# Recognition of a Cold Shock Protein by a Nanobody

A tyrosine projects from a strand of the target, a cold shock protein from Rubellimicrobium, and offers its ring to the loops of a nanobody. A phenylalanine and an isoleucine extend this nonpolar surface, and acidic side chains border it.

Target sequence: MAQKVVCYVIESLDNGPAFAVRQDNDQQVYIPKAQAEELNLVEFDEVEAIIVANTIQPDKTPWFAIKTRRLAGAT

Starting nanobody: QVQLVESGGGLVQAGGSLRLSCAASGFTYSFYIMRWYRQAPGKEREWVAAINRVTGRIYYADSVKGRFTISRDNAKNTVYLQMNSLKPEDTAVYYCNVLILRRRRSVLTYWGQGTQVTVSA

Backbone model:
Amino acid sequence: MAQKVVCYVIESLDNGPAFAVRQDNDQQVYIPKAQAEELNLVEFDEVEAIIVANTIQPDKTPWFAIKTRRLAGAT
Amino acid sequence: QVQLVESGGGLVQAGGSLRLSCAASGFTYSFYIMRWYRQAPGKEREWVAAINRVTGRIYYADSVKGRFTISRDNAKNTVYLQMNSLKPEDTAVYYCNVLILRRRRSVLTYWGQGTQVTVSA
Repeated sequence: MAQKVVCYVIESLDNGPAFAVRQDNDQQVYIPKAQAEELNLVEFDEVEAIIVANTIQPDKTPWFAIKTRRLAGAT
Repeated sequence: QVQLVESGGGLVQAGGSLRLSCAASGFTYSFYIMRWYRQAPGKEREWVAAINRVTGRIYYADSVKGRFTISRDNAKNTVYLQMNSLKPEDTAVYYCNVLILRRRRSVLTYWGQGTQVTVSA
């Protein structure tokens, strides 16, 4: 079941995925490399993600982002 | 040491309003989010509202959109929750919370003691 959530980026790996924490319950979200690079994500960016359950490594990152967009800064 | 002090709870009739405050102190982190949660008897604690102290962006749970407003004091680490059009379903202990973002996938969270809001029919 897909959900739309706000997340805060807490790690962005060079040439790799990013990881974020959900605003509402602090669970972690895996953001695939392709999305992280397309958006040029950096630590502490705010994003909106459509997430599904992560069936590969659910213990650390129970959520997987299937679509991500950066939220614009306040100004 | 980190301290979060909530105030403003009480008993109010349905349709009424209350304003909660949360004063935060004891930390110097640059990237943090101030949040409100609530927990009704027999239910799981749920997120209500958030404000990012760096960006100023504000978020609400769907159940409170249009009725609750989170705001901040520009000069202090204080946030407010203005609760309008209150319903009996809003009855809960309301908690202030801070989420501190740190590098290398490190986060810290701190909770206040909570303040009771009771909405009578």

All structures and binding effects described here come from computation rather than experiment. Residues are numbered sequentially along each chain, not by an antibody scheme. Every mutation is in the nanobody, and each mutant is compared with the parent sequence, the best design up to that point.

## 1. F31H/N52A/T55S/I58T

In the starting binder, Phe31 rests on target Phe44, Asn52 and Thr55 hydrogen-bond to target Glu46, and Ile58 has no lasting contact. The mutant is predicted to bind better and becomes the parent sequence.

His31 and Ser55 keep their partners, but Ala52 only grazes Glu46, and binder Arg57 loses its salt bridge to that glutamate. These contacts do not explain the gain.

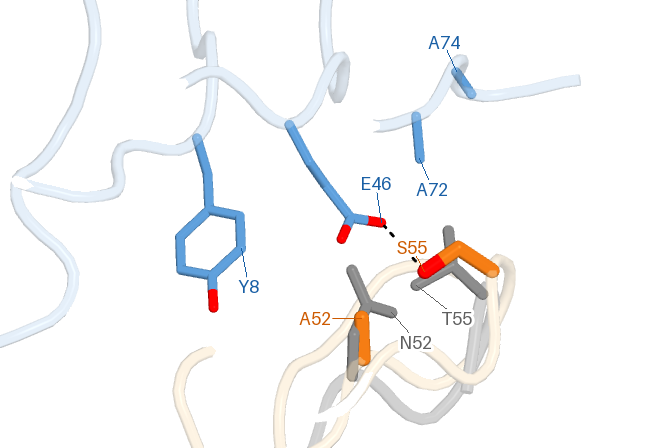
T55S and N52A near target Tyr8 and Glu46, with old side chains in gray, new ones in orange and target residues in blue. Each close-up shows one of several predicted models, with close polar atoms joined by dashes; some don't hold up in repeat predictions, and the text doesn't count them.

## 2. A52G/L101V/R103K/T109I

Binder Leu101 spans target Tyr8 and Phe44, and Arg103 pairs with target Glu43; Ala52 and Thr109 brush target Glu46 and Asp26, respectively. These mutations are expected to reduce affinity greatly and are dropped.

The pose shifts: Val101 trades Tyr8 for target Ile10, Lys103 disengages, and binder Leu99 also leaves Tyr8. Valine may be too short to span the two rings, though its effect is not isolated.

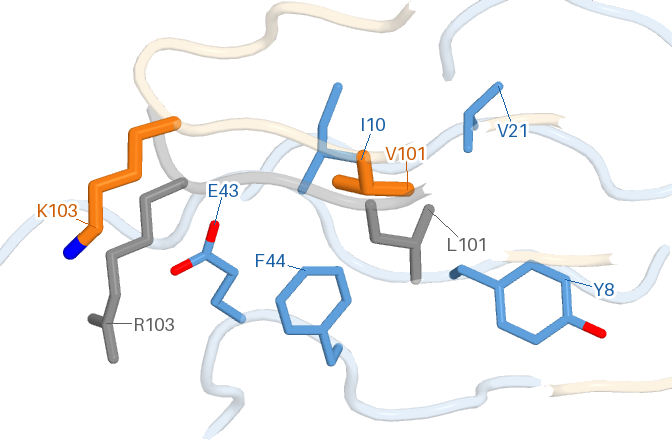
L101V and R103K beside target Tyr8, Ile10, Glu43 and Phe44.

## 3. A52N/V107G

Binder Ala52 scarcely reaches target Glu46, while Val107 sits against target Ile10. This pair is predicted to bind worse, so the parent sequence stands.

Asn52 recovers its hydrogen bond to Glu46, but Gly107 makes no steady contact, and binder Arg105 loses its backbone hydrogen bond with Ile10. Glycine probably removes a nonpolar support and loosens CDR3.

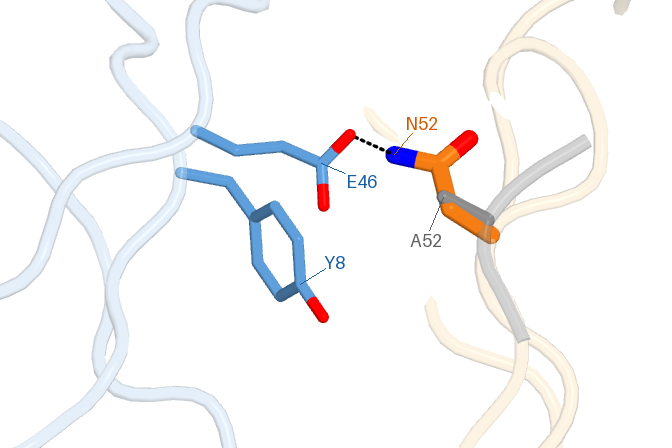
A52N with target Tyr8 and Glu46.

## 4. R102K/R103K

In CDR3, Arg102 skims target Ile10 and Phe44, and Arg103 forms a salt bridge with target Glu43. The double exchange is expected to enhance affinity and is carried forward.

Lys102 remains peripheral, while Lys103 lies against both Glu43 and Phe44 without the salt bridge. Its methylene chain may suit the aromatic ring, but the contacts give no firm explanation.

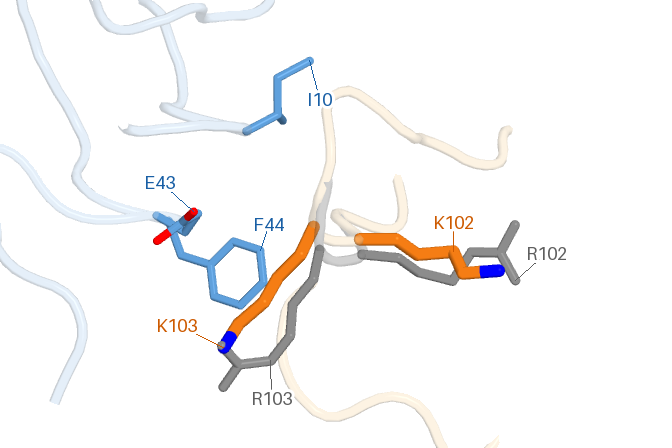
R103K and R102K near target Ile10, Glu43 and Phe44.

## 5. A50G/S55T/L99F/R105N

Binder Ala50 lightly touches target Tyr8 and Gln23, Ser55 bonds to target Glu46, and Leu99 leans on Tyr8. Binder Arg105 meets target Ile10, Glu11, Phe19 and Gln28. The mutant is predicted to bind far worse and is discarded.

No reliable pose emerges. Phenylalanine could crowd Tyr8, but that remains conjecture.

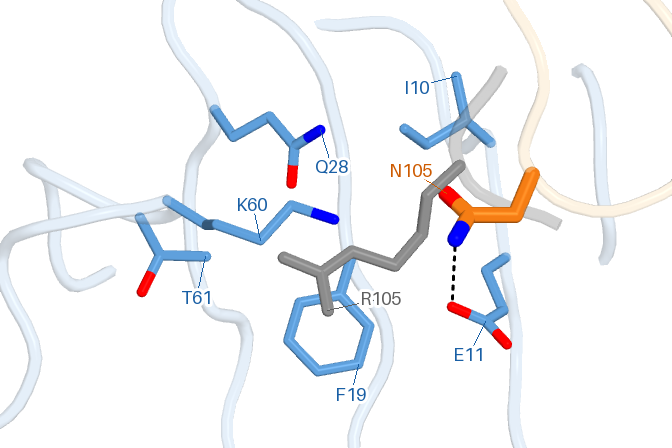
The site of R105N, with target Ile10, Glu11, Phe19 and Gln28.

## 6. R35S/Y59N

Binder Arg35 forms a salt bridge with target Asp26 and bonds to the backbone of target Gln23. Binder Tyr59 covers target Val6 and Leu71 while hydrogen-bonding to Glu46. Shortening both is expected to reduce affinity sharply, and neither mutation is kept.

Ser35 hardly reaches Gln23, and Asn59 turns to that glutamine, abandoning the tyrosine's partners. Lost charge pairing and lost ring packing may both contribute.

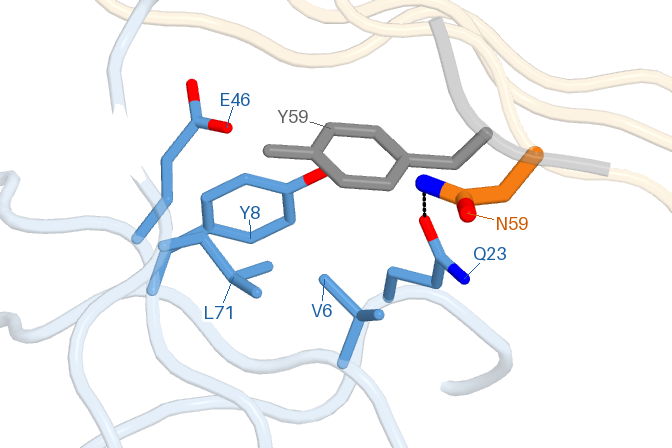
Y59N among target Val6, Gln23, Glu46 and Leu71.

## 7. S55K/Y59K/L101F/S106I

Binder Ser55 and Tyr59 both hydrogen-bond to target Glu46, Leu101 contacts target Tyr8 and Phe44, and Ser106 grazes target Ile10. Predicted to bind far worse, this mutant is set aside.

It cannot be placed with confidence. Lysines might complement Glu46 in charge, yet plausibly fail to reproduce the shapes of a small hydroxyl group and a flat ring.

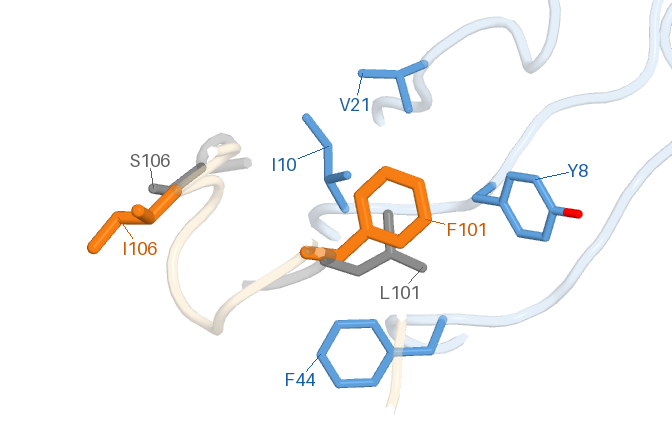
The sites of L101F and S106I, with target Tyr8, Ile10, Val21 and Phe44.

## 8. H31V/L99V/R105L/T109V

Binder His31 rests on target Phe44, Leu99 on target Tyr8 and Arg105 along target Ile10 and Glu11; Thr109 just reaches target Asp26. Together the mutations are expected to reduce affinity greatly, leaving the parent sequence unchanged.

The binding geometry is uncertain. Short, branched valines may cover the target's aromatic rings poorly, but no single cause can be assigned.

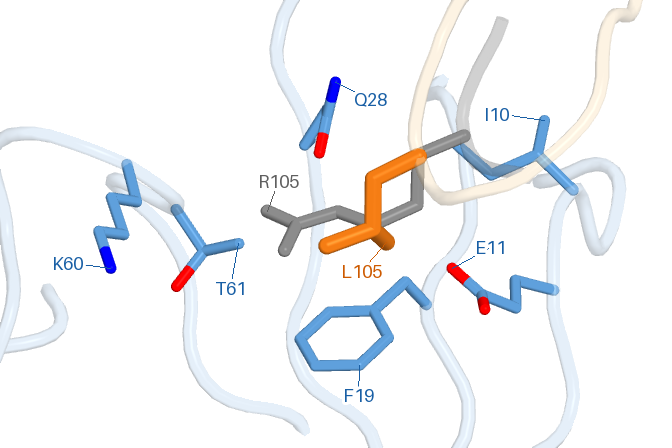
The site of R105L, with target Ile10, Glu11, Phe19 and Gln28.

## 9. Y59H/R105N

Binder Tyr59 links target Val6, Leu71 and Glu46, while Arg105 hydrogen-bonds to target Gln28 and the Ile10 backbone. The mutant is predicted to bind much worse and is not retained.

Asn105 preserves both bonds, though it loses target Phe19. His59 keeps Val6 and gains target Gln23 but gives up Leu71 and Glu46, making position 59 the likelier source of the loss.

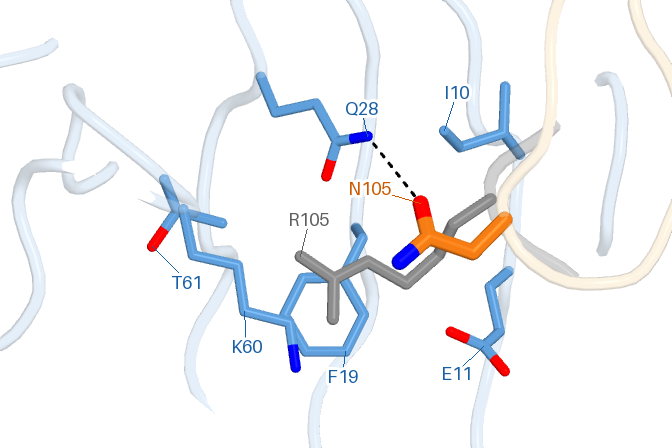
R105N beside target Ile10, Glu11, Phe19 and Gln28.

## 10. A52D/L101V/R105Y/S106R

Binder Ala52 sits near target Glu46, and Leu101 lies on target Tyr8 and Phe44. Binder Arg105 runs along target Ile10, which Ser106 only brushes. This combination is predicted to bind far worse and goes no further.

No dependable pose is found. Aspartate could repel Glu46, and valine at 101 again accompanies a large loss, as in mutant 2.

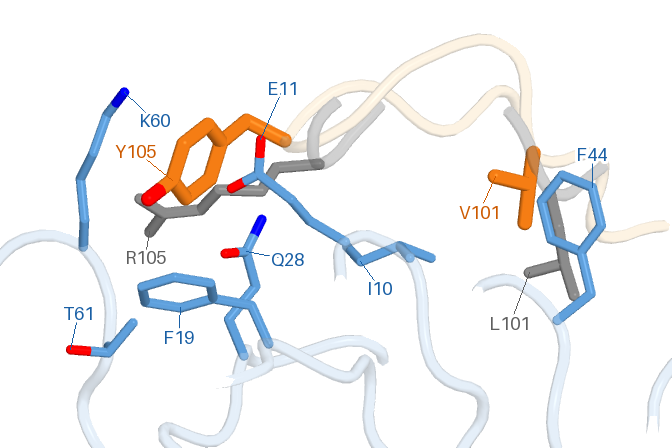
R105Y and L101V, with the mutant laid onto the parent pose near target Ile10, Glu11, Phe19 and Phe44.

## 11. R57K/Y59R

In CDR2, Arg57 lies against target Leu71 and Ala72, and Tyr59 engages target Val6, Leu71 and Glu46. The two mutations are expected to reduce affinity steeply and are rejected.

Lys57 gains a salt bridge to Glu46 and hydrogen bonds to the target backbone, whereas Arg59 contacts only target Gln23. The new polar links apparently cannot compensate for the missing tyrosine.

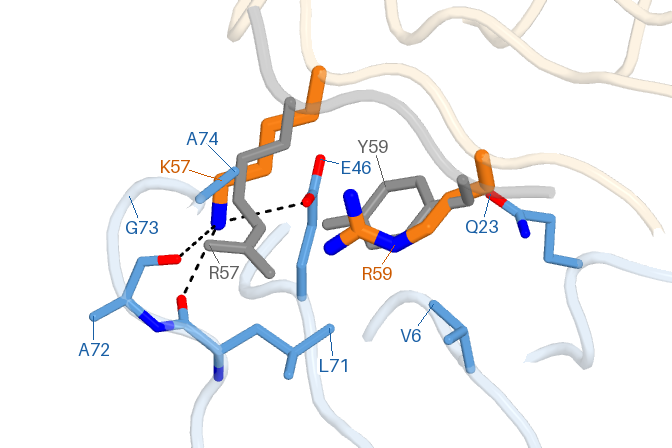
Y59R and R57K among target Val6, Gln23, Glu46, Leu71 and Ala72.

## 12. V54L/S55I/R104I/R105N

Binder Val54 grazes target Thr75, Ser55 bonds to target Glu46, and Arg104 and Arg105 pair their backbones with that of target Ile10. The mutant is predicted to bind far worse, and the parent sequence remains.

Its new contacts cannot be established. Isoleucine at 55 has no hydroxyl to offer Glu46, one possible cause among several.

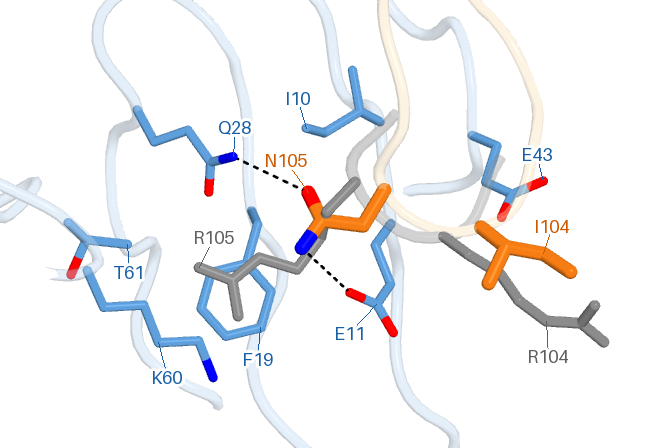
The sites of R105N and R104I, with target Ile10, Glu11, Gln28 and Glu43.

## 13. K102R/R105G

Binder Lys102 skims target Ile10 and Phe44, whereas Arg105 reaches across target Ile10, Glu11, Phe19 and Gln28. Affinity is expected to stay about the same, and the mutant is not adopted.

Arg102 stays marginal, and Gly105 retains only the backbone hydrogen bond with Ile10. The arginine side chain at 105 therefore seems to contribute little, despite its broad reach.

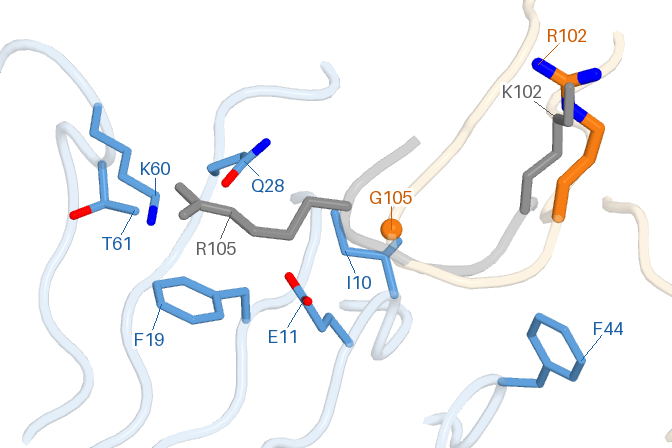
R105G and K102R near target Ile10, Glu11, Gln28 and Phe44.

## 14. R104T/V107Y

Binder Arg104 and Val107 both meet target Ile10, the first through its backbone and the second through its side chain. The mutant is predicted to bind about as well as the parent sequence, which is retained.

Thr104 keeps the backbone bond. Tyr107 still covers Ile10 and extends to target Val21, Asp26 and Gln28, suggesting that this position has room for bulk without clearly profiting from it.

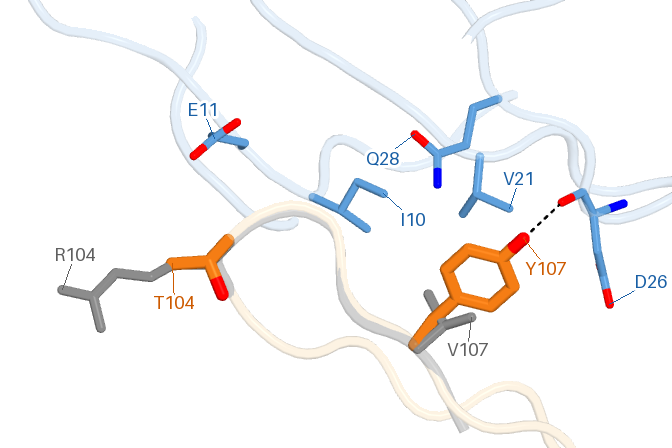
V107Y and R104T with target Ile10, Val21, Asp26 and Gln28.

## 15. Y59F/L99Q

Binder Tyr59 lies on target Val6 and Leu71 with its hydroxyl bonded to Glu46, and Leu99 presses on target Tyr8. These mutations are expected to reduce affinity greatly and are left behind.

Phe59 loses Glu46 and Leu71, Gln99 leaves Tyr8, and binder Arg35 loses its salt bridge to target Asp26. The missing hydroxyl, a polar amide at the nonpolar patch, or both could be responsible.

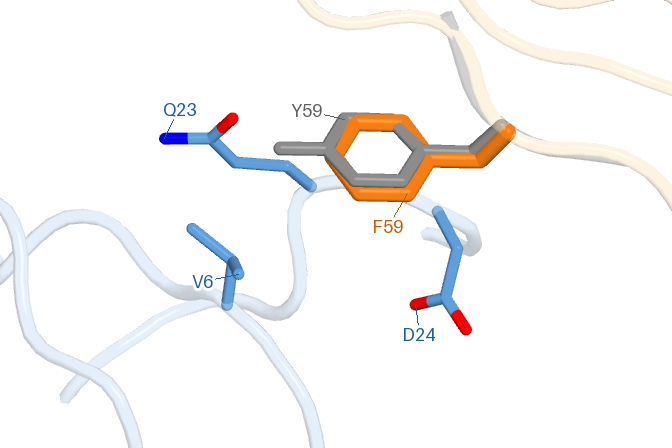
Y59F near target Val6, Gln23 and Asp24, with the old binder laid onto the new pose.

## 16. R57N/K102R/K103R/S106D

Binder Arg57 rests on target Leu71 and Ala72, and Lys103 on target Glu43 and Phe44; Lys102 and Ser106 make only glancing contact. The mutant is predicted to bind worse and is dropped.

Asn57 exchanges packing for hydrogen bonds to target Glu46 and the target backbone, Arg103 loses Phe44, and Asp106 has no steady partner. Reduced packing may explain this, along with the reversal of mutant 4.

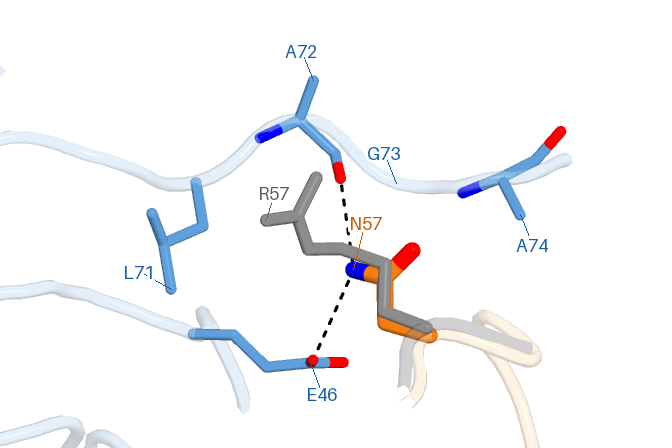
R57N beside target Glu46, Leu71, Ala72 and Ala74.

## 17. I33Y/R35Y/V54L/R104S

Binder Ile33 touches target Tyr8, Arg35 pairs with target Asp26, Val54 brushes target Thr75, and Arg104 bonds to the backbone of target Ile10. The set is expected to reduce affinity severely and is not kept.

No trustworthy pose results. Two tyrosines may overcrowd CDR1, and Tyr35 lacks the charge for a salt bridge.

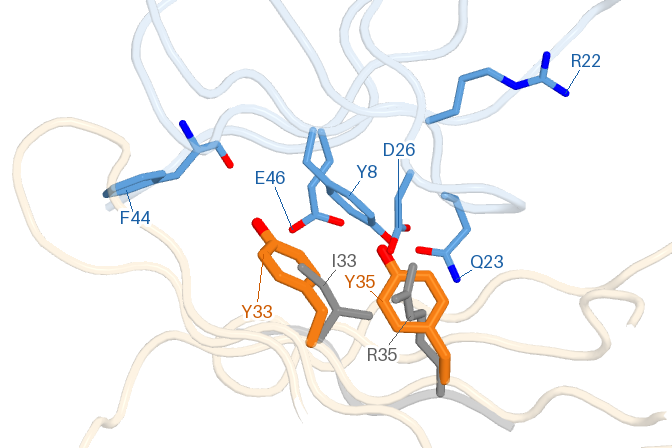
R35Y and I33Y, with the mutant laid onto the parent pose near target Tyr8, Gln23 and Asp26.

## 18. I33V/A52N/K103R/T109N

Binder Ile33 contacts target Tyr8, and Lys103 target Glu43 and Phe44; Ala52 and Thr109 just reach target Glu46 and Asp26. Predicted binding is essentially unchanged, so the parent sequence stays.

Val33 preserves the Tyr8 contact, Asn52 and Asn109 hydrogen-bond to their acidic neighbors, and Arg103 adds a salt bridge to Glu43. Such bonds may only repay the cost of displacing water.

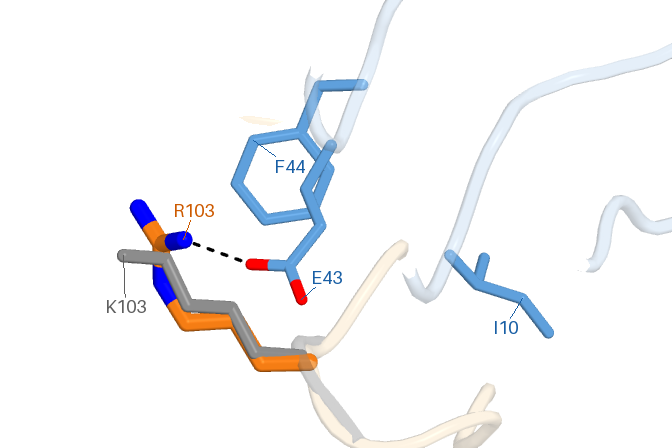
K103R with target Ile10, Glu43 and Phe44.

## 19. S30R/K102R/R105V/V107P

Binder Ser30 has no steady partner, and Lys102 only faint contacts. Binder Arg105 and Val107 both lie on target Ile10, the arginine also bonding to its backbone. The mutant is predicted to bind better and replaces the parent sequence.

Pro107 covers Ile10 and target Val21, Val105 merely grazes Ile10, and binder Arg104 now rests on target Glu11. Arg30 and Arg102 add no firm contact. Proline may stiffen the loop while widening its nonpolar contact, although no mutation is isolated here.

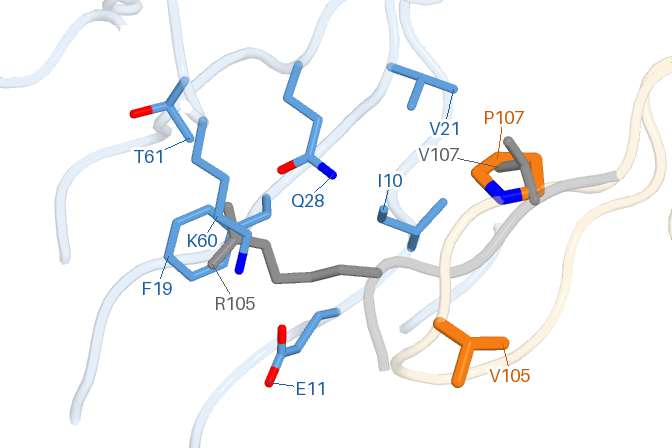
R105V and V107P near target Ile10, Glu11, Val21 and Gln28.

## The resulting design

Mutant 19 is the best design overall and is predicted to bind far better than the starting nanobody. It carries S30R/F31H/N52A/T55S/I58T/R103K/R105V/V107P, and its interface is modelled with confidence.

Final sequence: QVQLVESGGGLVQAGGSLRLSCAASGFTYRHYIMRWYRQAPGKEREWVAAIARVSGRTYYADSVKGRFTISRDNAKNTVYLQMNSLKPEDTAVYYCNVLILRKRVSPLTYWGQGTQVTVSA

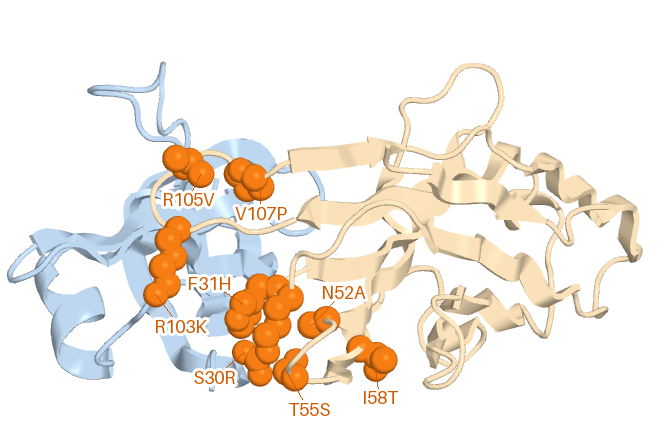
The final complex, with the target in pale blue, the binder in pale orange and side chains that differ from the start as orange spheres.

## What this target wants from a binder

The predictions favor close packing over target Tyr8 and Phe44, supplied by binder leucines at 99 and 101, isoleucine or valine at 33, a ring at 31 and a long basic side chain at 103. They also favor binder Tyr59, whose ring meets target Val6 and Leu71 while its hydroxyl reaches Glu46. Every mutant lacking it is predicted to bind far worse, though each carries other changes. Binder Arg35 facing target Asp26, a small hydroxyl side chain at 55, and the unmutated Tyr37 and Trp47 against target Gln23 and Asp24 complete this face.

Along target Ile10, the models favor a backbone hydrogen bond from binder position 104 or 105, where side chains can vary, and a packing residue at 107, such as proline, valine or tyrosine. They argue against glycine at 107, smaller, bulkier or polar substitutes for the two leucines, and loss of the charge at 35. Extra hydrogen bonds and salt bridges at the rim bring no dependable predicted gain, least of all when packing is surrendered to make them.